# Mutating a minibinder against an Azospirillum DUF4258 protein

The target is a DUF4258 domain-containing protein from the bacterium Azospirillum. Its binding site combines a helical surface, where hydrophobic side chains lie among charged ones, with nearby strand and loop residues, including a proline-rich stretch.

Target sequence: MLPARNVHSQTTATSFVPPQPPQPSALAQVLPFRRPIRWSAPRLDDLARLALDLAREDKVTFTAHAFSDRMSERDIGEVEALEIILRGTPYKFEAGAAAGEWRVNFSRRVGGRDAAVAVSLAQGRLQAKVVTVMWLDRR

The starting design is a helical minibinder of 64 residues: SYRKLIIYLLENYGDKPQIKEYMRRNKDSPEAIAEAFEALANGEISDDFESVEELAEALRRYRR

Backbone model:
């Protein structure tokens, strides 16, 4: 994604600025519009887009139990978990423990095995929380 | 932070297992991650490498 200069949220602040952006129209830049999330009854695709946007902005935290010791055979870490969010497929969501909290699951084949992450999102929270990283195959 | 560099590489080159392997091999070297980011993001090396060894060699030539 490459920016047109000075249209909006395009960033040129540091050397870590991706080449910017596609210009769908070279003459007019329209900021992406995102439908507000209805937190009482959200859609999978809206939750997944939020998780993806937060991951792209490095607004992700990992809970203390995201990487369970029960998965000691795995070579899946934070890089793989981020990969699953950034390039994986959302496949389900469910209500979380608190009101206004939702969990969305992404899956992706990693190292020849199907893996998943569960991401917690809540209204007003500034970061996505990875609550579980798992292999989907039971060995 | 180097995590933002990793996120950029995953987003733009994550279908290339060689990028993942390079990042795994160099996870303790922010310099190596930054080198890969600079070379690929600026278009200084091509993304047609077929192995992590080819990527590593291209990065060595880029820095010379």
């Amino acid at each position: 994604m490459l920016p047109a200069r000075n249209v909006h949220s395009q960033t040129t602040a540091t050397s870590f600025v991706p080449p910017q952006p596609p210009q769908p129209s070279a003459l007019a830049q329209v900021l992406p519009f995102r439908r507000p999330i209805r937190w009482s009854a959200p859609r999978l695709d809206d939750l997944a887009r939020l998780a993806l946007d937060l991951a792209r902005e490095d607004k992700v935290t990992f809970t203390a139990h995201a990487f369970s010791d029960r998965m000691s055979e795995r070579d899946i870490g934070e890089v793989e978990a981020l990969e699953i969010i950034l390039r994986g497929t959302p496949y389900k969501f469910e209500a979380g423990a608190a009101a206004g909290e939702w969990r969305v699951n992404f899956s992706r084949r990693v190292g020849g095995r199907d893996a998943a992450v569960a991401v917690s999102l809540a209204q007003g929270r500034l970061q996505a929380k990875v609550v579980t990283v798992m292999w989907l195959d039971r060995r | 932070s180097y995590r933002k560099l990793i996120i950029y590489l995953l987003e733009n080159y994550g279908d290339k297992p060689q990028i993942k392997e390079y990042m795994r091999r160099n996870k303790d070297s922010p310099e190596a991650i930054a080198e890969a980011f600079e070379a690929l993001a600026n278009g200084e090396i091509s993304d047609d490498f077929e192995s992590v060894e080819e990527l590593a060699e291209a990065l060595r030539r880029y820095r010379r």

All structures and binding effects described here are computed predictions, not laboratory measurements. Each step mutates the parent, meaning the best design so far, and a variant replaces it only by outperforming it.

## Step 1: R3A

For the R3A variant, predicted binding to the target deteriorates. Binder Arg3, in helix 1, forms salt bridges with target Asp58 and Glu78, hydrogen-bonds to the target's Val60 backbone, and rests against its Asp58 and Leu82. Alanine has neither the reach nor the charge for this, which probably explains why the variant cannot be placed reliably. The parent keeps Arg3.

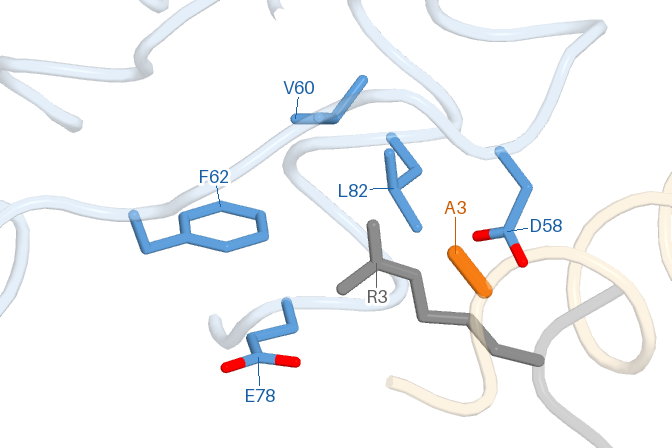
R3A, with the old side chain in gray, the new one in orange, and target Asp58, Val60, Phe62, Glu78 and Leu82 in blue. These views use one predicted model apiece and draw its polar contacts as dashes; some don't hold up in repeat predictions, and the text doesn't count them.

## Step 2: I6E/Y8I/F37M

I6E/Y8I/F37M appears to impair modelled binding severely. In the parent's helix 1, Ile6 contacts target Val79 and Tyr8 lies against target Pro18 and Pro19, while Phe37 in its helix 3 meets target Phe16. The variant has no dependable bound structure and is dropped. A charge beside valine could be costly, as could losing the aromatic rings, but these effects cannot be separated.

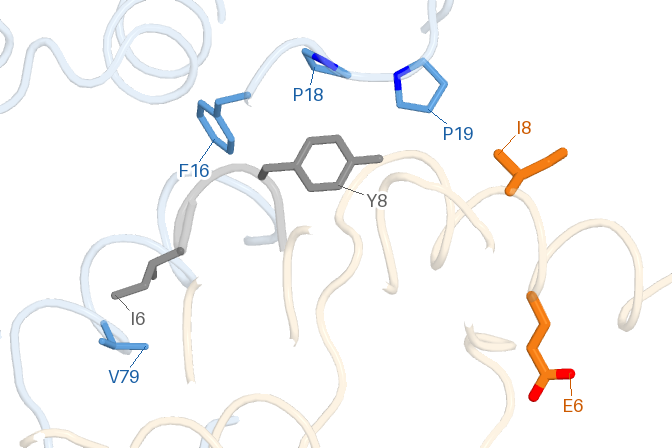
Y8I and I6E laid onto the parent's pose, with target Phe16, Pro18, Pro19 and Val79.

## Step 3: K20R

The model says K20R leaves the interface about as strong as before. Binder Lys20, in helix 2, lies against target Glu83 and forms a salt bridge with it. Arginine preserves both interactions, although its positive charge sits near that of target Arg108. The swap brings no net gain, so Lys20 stays.

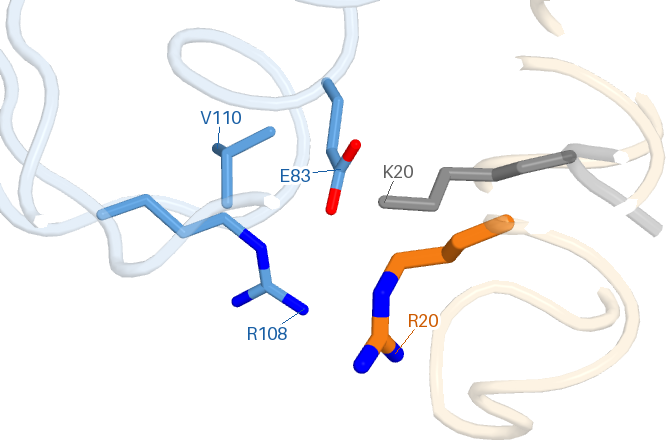
K20R with target Glu83, Arg108 and Val110.

## Step 4: K4R/L5V

With K4R/L5V, binding is expected to stay level with the parent. In binder helix 1, Arg4 keeps lysine's contact with target Asp58 and adds a hydrogen bond to the target's Glu57 backbone. The shorter Val5 loses leucine's contact with target Phe16, and binder Lys20 stops packing against target Glu83. Gains and losses may cancel, and neither mutation is retained.

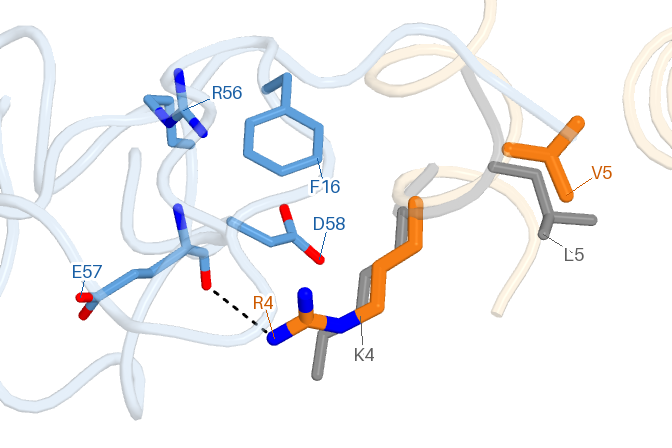
K4R/L5V with target Phe16, Arg56, Glu57 and Asp58.

## Step 5: K20M

In the K20M variant, predicted recognition of the target is greatly improved over the parent. Methionine still lies against target Glu83 but cannot form lysine's salt bridge. The binder shifts, its Arg24 pairing with target Glu83 and its Lys27 with target Glu80. Giving up a salt bridge may thus allow a better arrangement of charges overall. This variant becomes the parent.

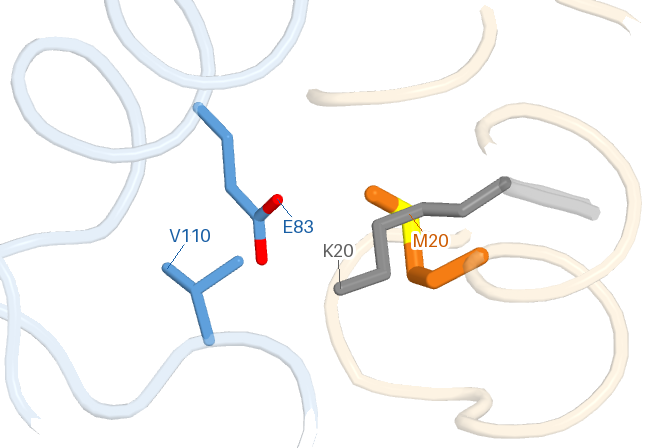
K20M with target Glu83 and Val110.

## Step 6: M20K/S29D

For M20K/S29D, computed binding deteriorates sharply. Binder Met20, which contacts target Glu83, reverts to lysine, and the binder's loop residue Ser29, which has no stable target contact, becomes acidic. No trustworthy complex emerges. Undoing the previous gain is a plausible cause, though S29D may contribute. Both mutations are discarded.

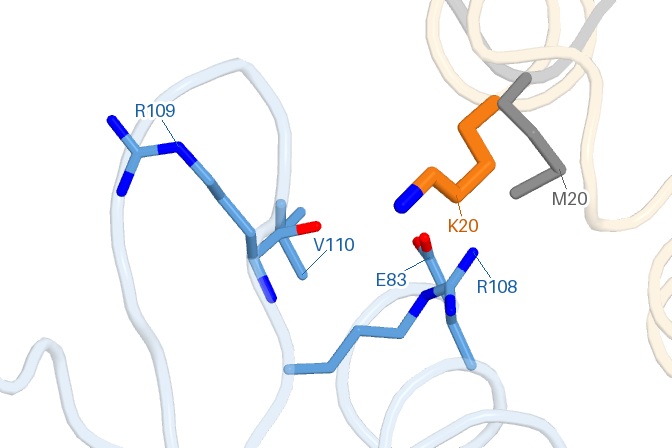
M20K laid onto the parent's pose, with target Glu83, Arg108, Arg109 and Val110.

## Step 7: D15S

D15S appears to impair predicted binding greatly. Binder Asp15, in a loop, began with a salt bridge to target Arg87 but only grazes it in the current parent, as does serine. However, the binder moves, and its Glu11 loses a backbone hydrogen bond to target Arg87. Aspartate may help position this region, though its own contact hardly explains so large a loss. Asp15 stays.

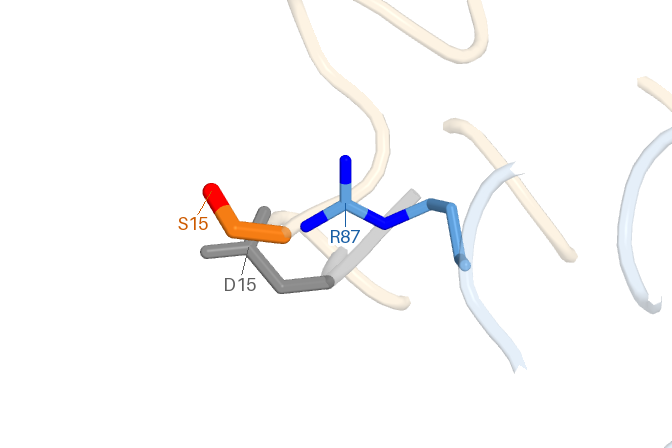
D15S with target Arg87.

## Step 8: R3N

According to the model, R3N weakens the interface drastically. The variant has no reliable placement on the target. Asparagine can donate hydrogen bonds, but it is neutral and probably too short to link target Asp58, Glu78 and the Val60 backbone as binder Arg3 does. The parent is unchanged.

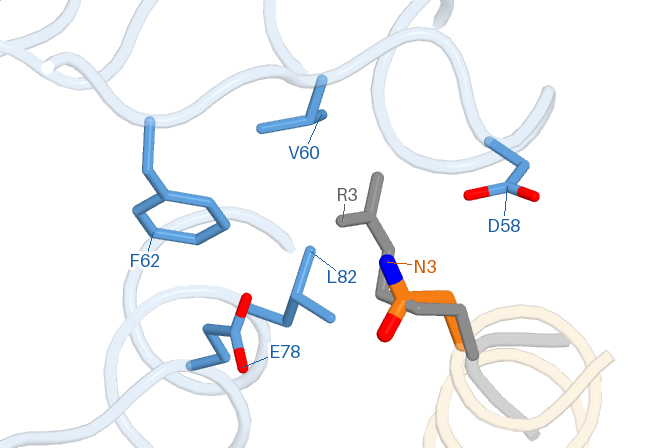
R3N with target Asp58, Val60, Phe62, Glu78 and Leu82.

## Step 9: R3E/I6K/D15L

With R3E/I6K/D15L, binding is expected to fall far below the parent's. On the binder, R3E reverses the charge facing target Asp58 and Glu78, I6K brings a charge to the contact with target Val79, and D15L removes an acid near target Arg87. Any of these could hurt, and the bound arrangement is too uncertain to interpret. None is kept.

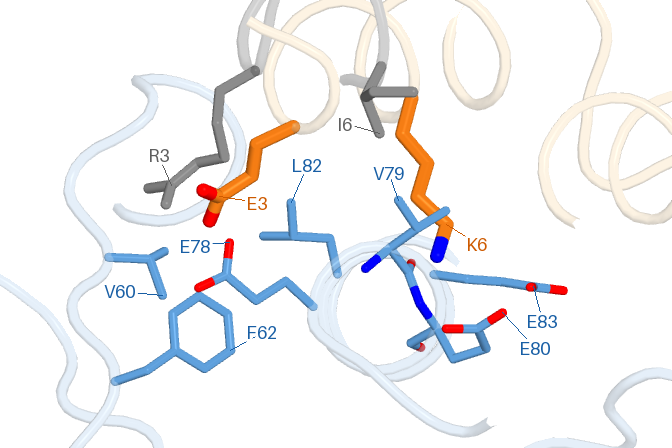
R3E and I6K laid onto the parent's pose, with target Val60, Phe62, Glu78, Val79 and Leu82 among the residues drawn.

## Step 10: I6Y

In the I6Y variant, modelled recognition of the target is poorer than in the parent. Both isoleucine and tyrosine contact target Val79, so the contacts alone do not explain the drop. A compact aliphatic side chain may fit here better than a large ring with a polar tip. Binder Ile6 remains.

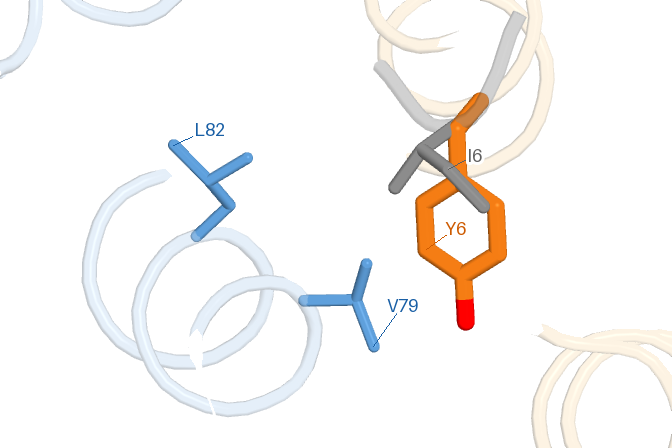
I6Y with target Val79 and Leu82.

## Step 11: K4R/A36L

For K4R/A36L, predicted binding improves. Binder Arg4 again keeps the contact with target Asp58 and adds a hydrogen bond to the target's Glu57 backbone. Binder position 36, in helix 3, makes no consistent target contact as alanine or leucine, though leucine might alter packing within the binder. Neither mutation is tested alone, so the credit belongs to the pair, and both enter the parent.

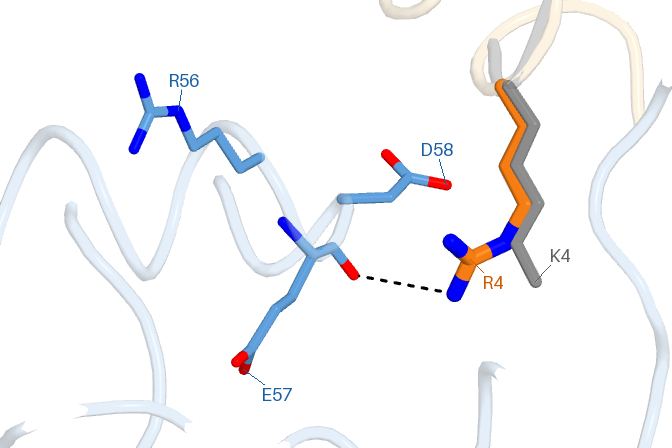
K4R, with the old binder laid onto the new pose, beside target Arg56, Glu57 and Asp58.

## Step 12: E31A

E31A appears to have little effect on computed binding. Neither glutamate nor alanine at this position in binder helix 3 engages the target steadily. Binder Arg4 loses its hydrogen bond to target Glu57 without evident cost, which cautions against attributing the previous gain to that bond. Glu31 stays in the parent.

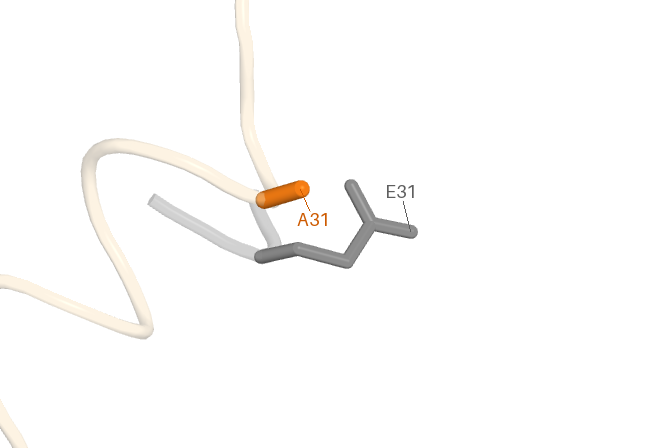
E31A, with no target residue close enough to be drawn.

## Step 13: R3V

The model says R3V greatly weakens the interface. Valine still touches target Asp58, but loses the salt bridges to target Asp58 and Glu78, the hydrogen bond to the Val60 backbone and the contact with Leu82. Together with R3A and R3N, this suggests that the position needs arginine's combination of length and charge. The mutation is rejected.

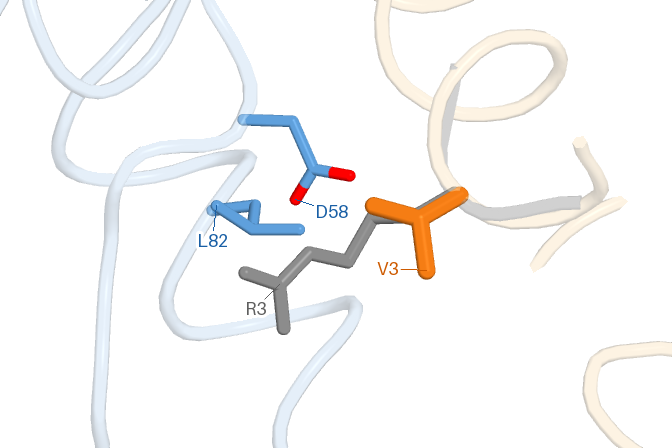
R3V, with the old binder laid onto the new pose, beside target Asp58 and Leu82.

## Step 14: M20K

With M20K alone, binding is expected to decrease relative to the parent. Lysine regains its salt bridge with target Glu83, and the binder shifts, bringing its Leu5 against target Pro19 and Pro21 and its Tyr8 against Pro21.

In exchange, binder Arg24 loses its salt bridge with target Glu83, binder Gly14 its backbone hydrogen bond to target Arg108, and binder Lys27 its contact with target Val79. Lysine may be competing with Arg24 for the same acid. The parent keeps Met20.

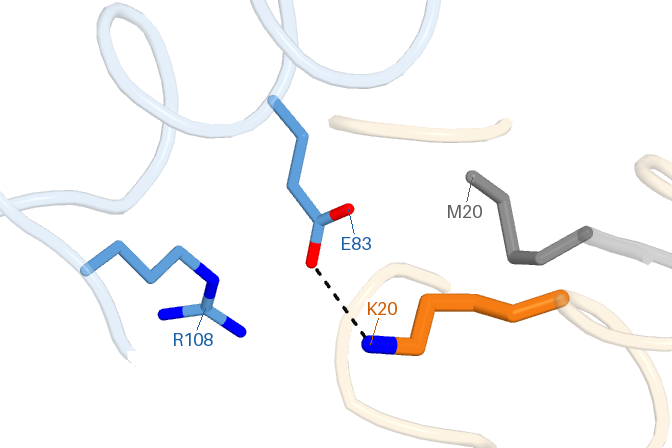
M20K with target Glu83 and Arg108.

## Step 15: L10Y

In the L10Y variant, predicted recognition is far poorer than in the parent. Binder Leu10, in helix 1, nestles against target Leu82, Glu83 and Leu86 and makes a backbone hydrogen bond to target Arg87. Tyrosine keeps that packing and reaches target Val79, hydrogen-bonding to its backbone, but the bond to Arg87 disappears. Binder Arg24 also ends up near the similarly charged target Arg108. The ring is probably too bulky despite its added contacts, and it is not retained.

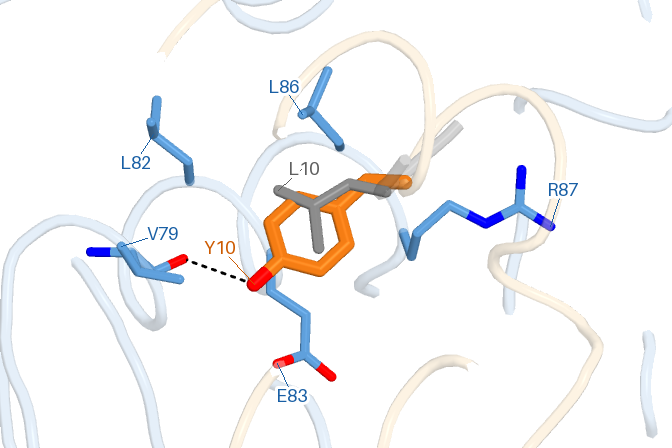
L10Y with target Val79, Leu82, Glu83, Leu86 and Arg87.

## Step 16: M20A

For M20A, modelled binding improves. Alanine only brushes target Glu83, where methionine packed against it. The binder resettles, with its Tyr8 against target Pro21 and Pro22 and its Asp15 against target Arg87, while its Arg4 loses the hydrogen bond to target Glu57. This suggests that K20M helped more by removing lysine than by supplying methionine. The Ala20 variant becomes the parent.

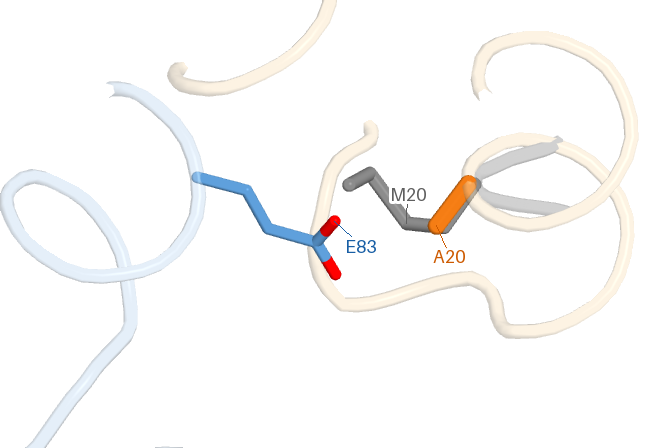
M20A, with the old binder laid onto the new pose, beside target Glu83.

## Step 17: L10V/A20M/R24Y

L10V/A20M/R24Y appears to improve predicted binding. Binder Val10 gives up target Leu82 and packs against target Glu83, Leu86 and Arg87, preserving the backbone hydrogen bond to Arg87. Binder Met20 restores packing against Glu83. In binder helix 2, Tyr24 replaces arginine's salt bridge to Glu83 with a hydrogen bond, and its packing extends from target Glu80 and Val110 to Val79 and Glu83.

As the binder shifts, its Arg3 reaches target Phe62, its Arg4 forms a salt bridge with target Asp58, and its Ile6 meets target Leu82, while its Asp15 stops packing against target Arg87. A smaller residue at position 10 and a broad ring at 24 may fit well together, but no mutation can be credited individually. All three are kept.

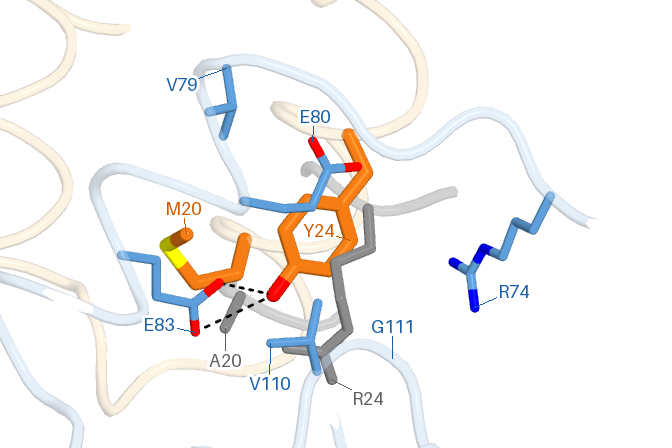
R24Y and A20M with target Arg74, Val79, Glu80, Glu83, Val110 and Gly111.

## The resulting design: K4R/L10V/K20M/R24Y/A36L

Step 17 gives the best design overall. Its interface is modelled with confidence, and it is predicted to bind far better than the starting design.

Final sequence: SYRRLIIYLVENYGDKPQIMEYMYRNKDSPEAIAELFEALANGEISDDFESVEELAEALRRYRR

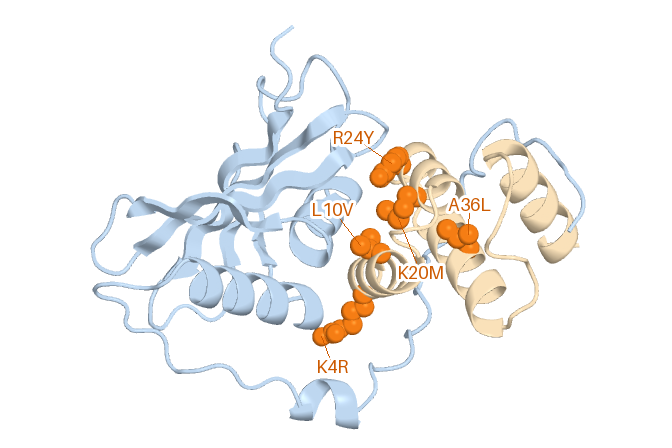
The whole final complex, with the target in pale blue, the binder in pale orange, and side chains that differ from the start as orange spheres.

## What this target wants from a binder

The predictions most consistently favor arginine at binder position 3, where it links target Asp58, Glu78 and the Val60 backbone. Further along helix 1, they favor compact aliphatic side chains: isoleucine at 6 and leucine or valine at 10, facing the target surface formed by Val79, Leu82 and Leu86. Binder Ile7 and Glu11 also contact the target, the latter pairing with its Arg56, but neither was varied.

On binder helix 2, they favor uncharged methionine or alanine at 20, apparently leaving target Glu83 to arginine or tyrosine at 24, while binder Lys27 pairs with target Glu80. Binder Leu5, Tyr8 and Phe37 cover the target's proline-rich loop with nonpolar and aromatic surfaces, although their separate contributions are untested. Likewise, binder Arg4, Val10, Tyr24 and Leu36 are supported only in combinations.

The predictions argue against short or acidic residues at binder position 3, tyrosine at 6 or 10, serine in place of Asp15, and a positive charge at 20, even though that charge can form a salt bridge.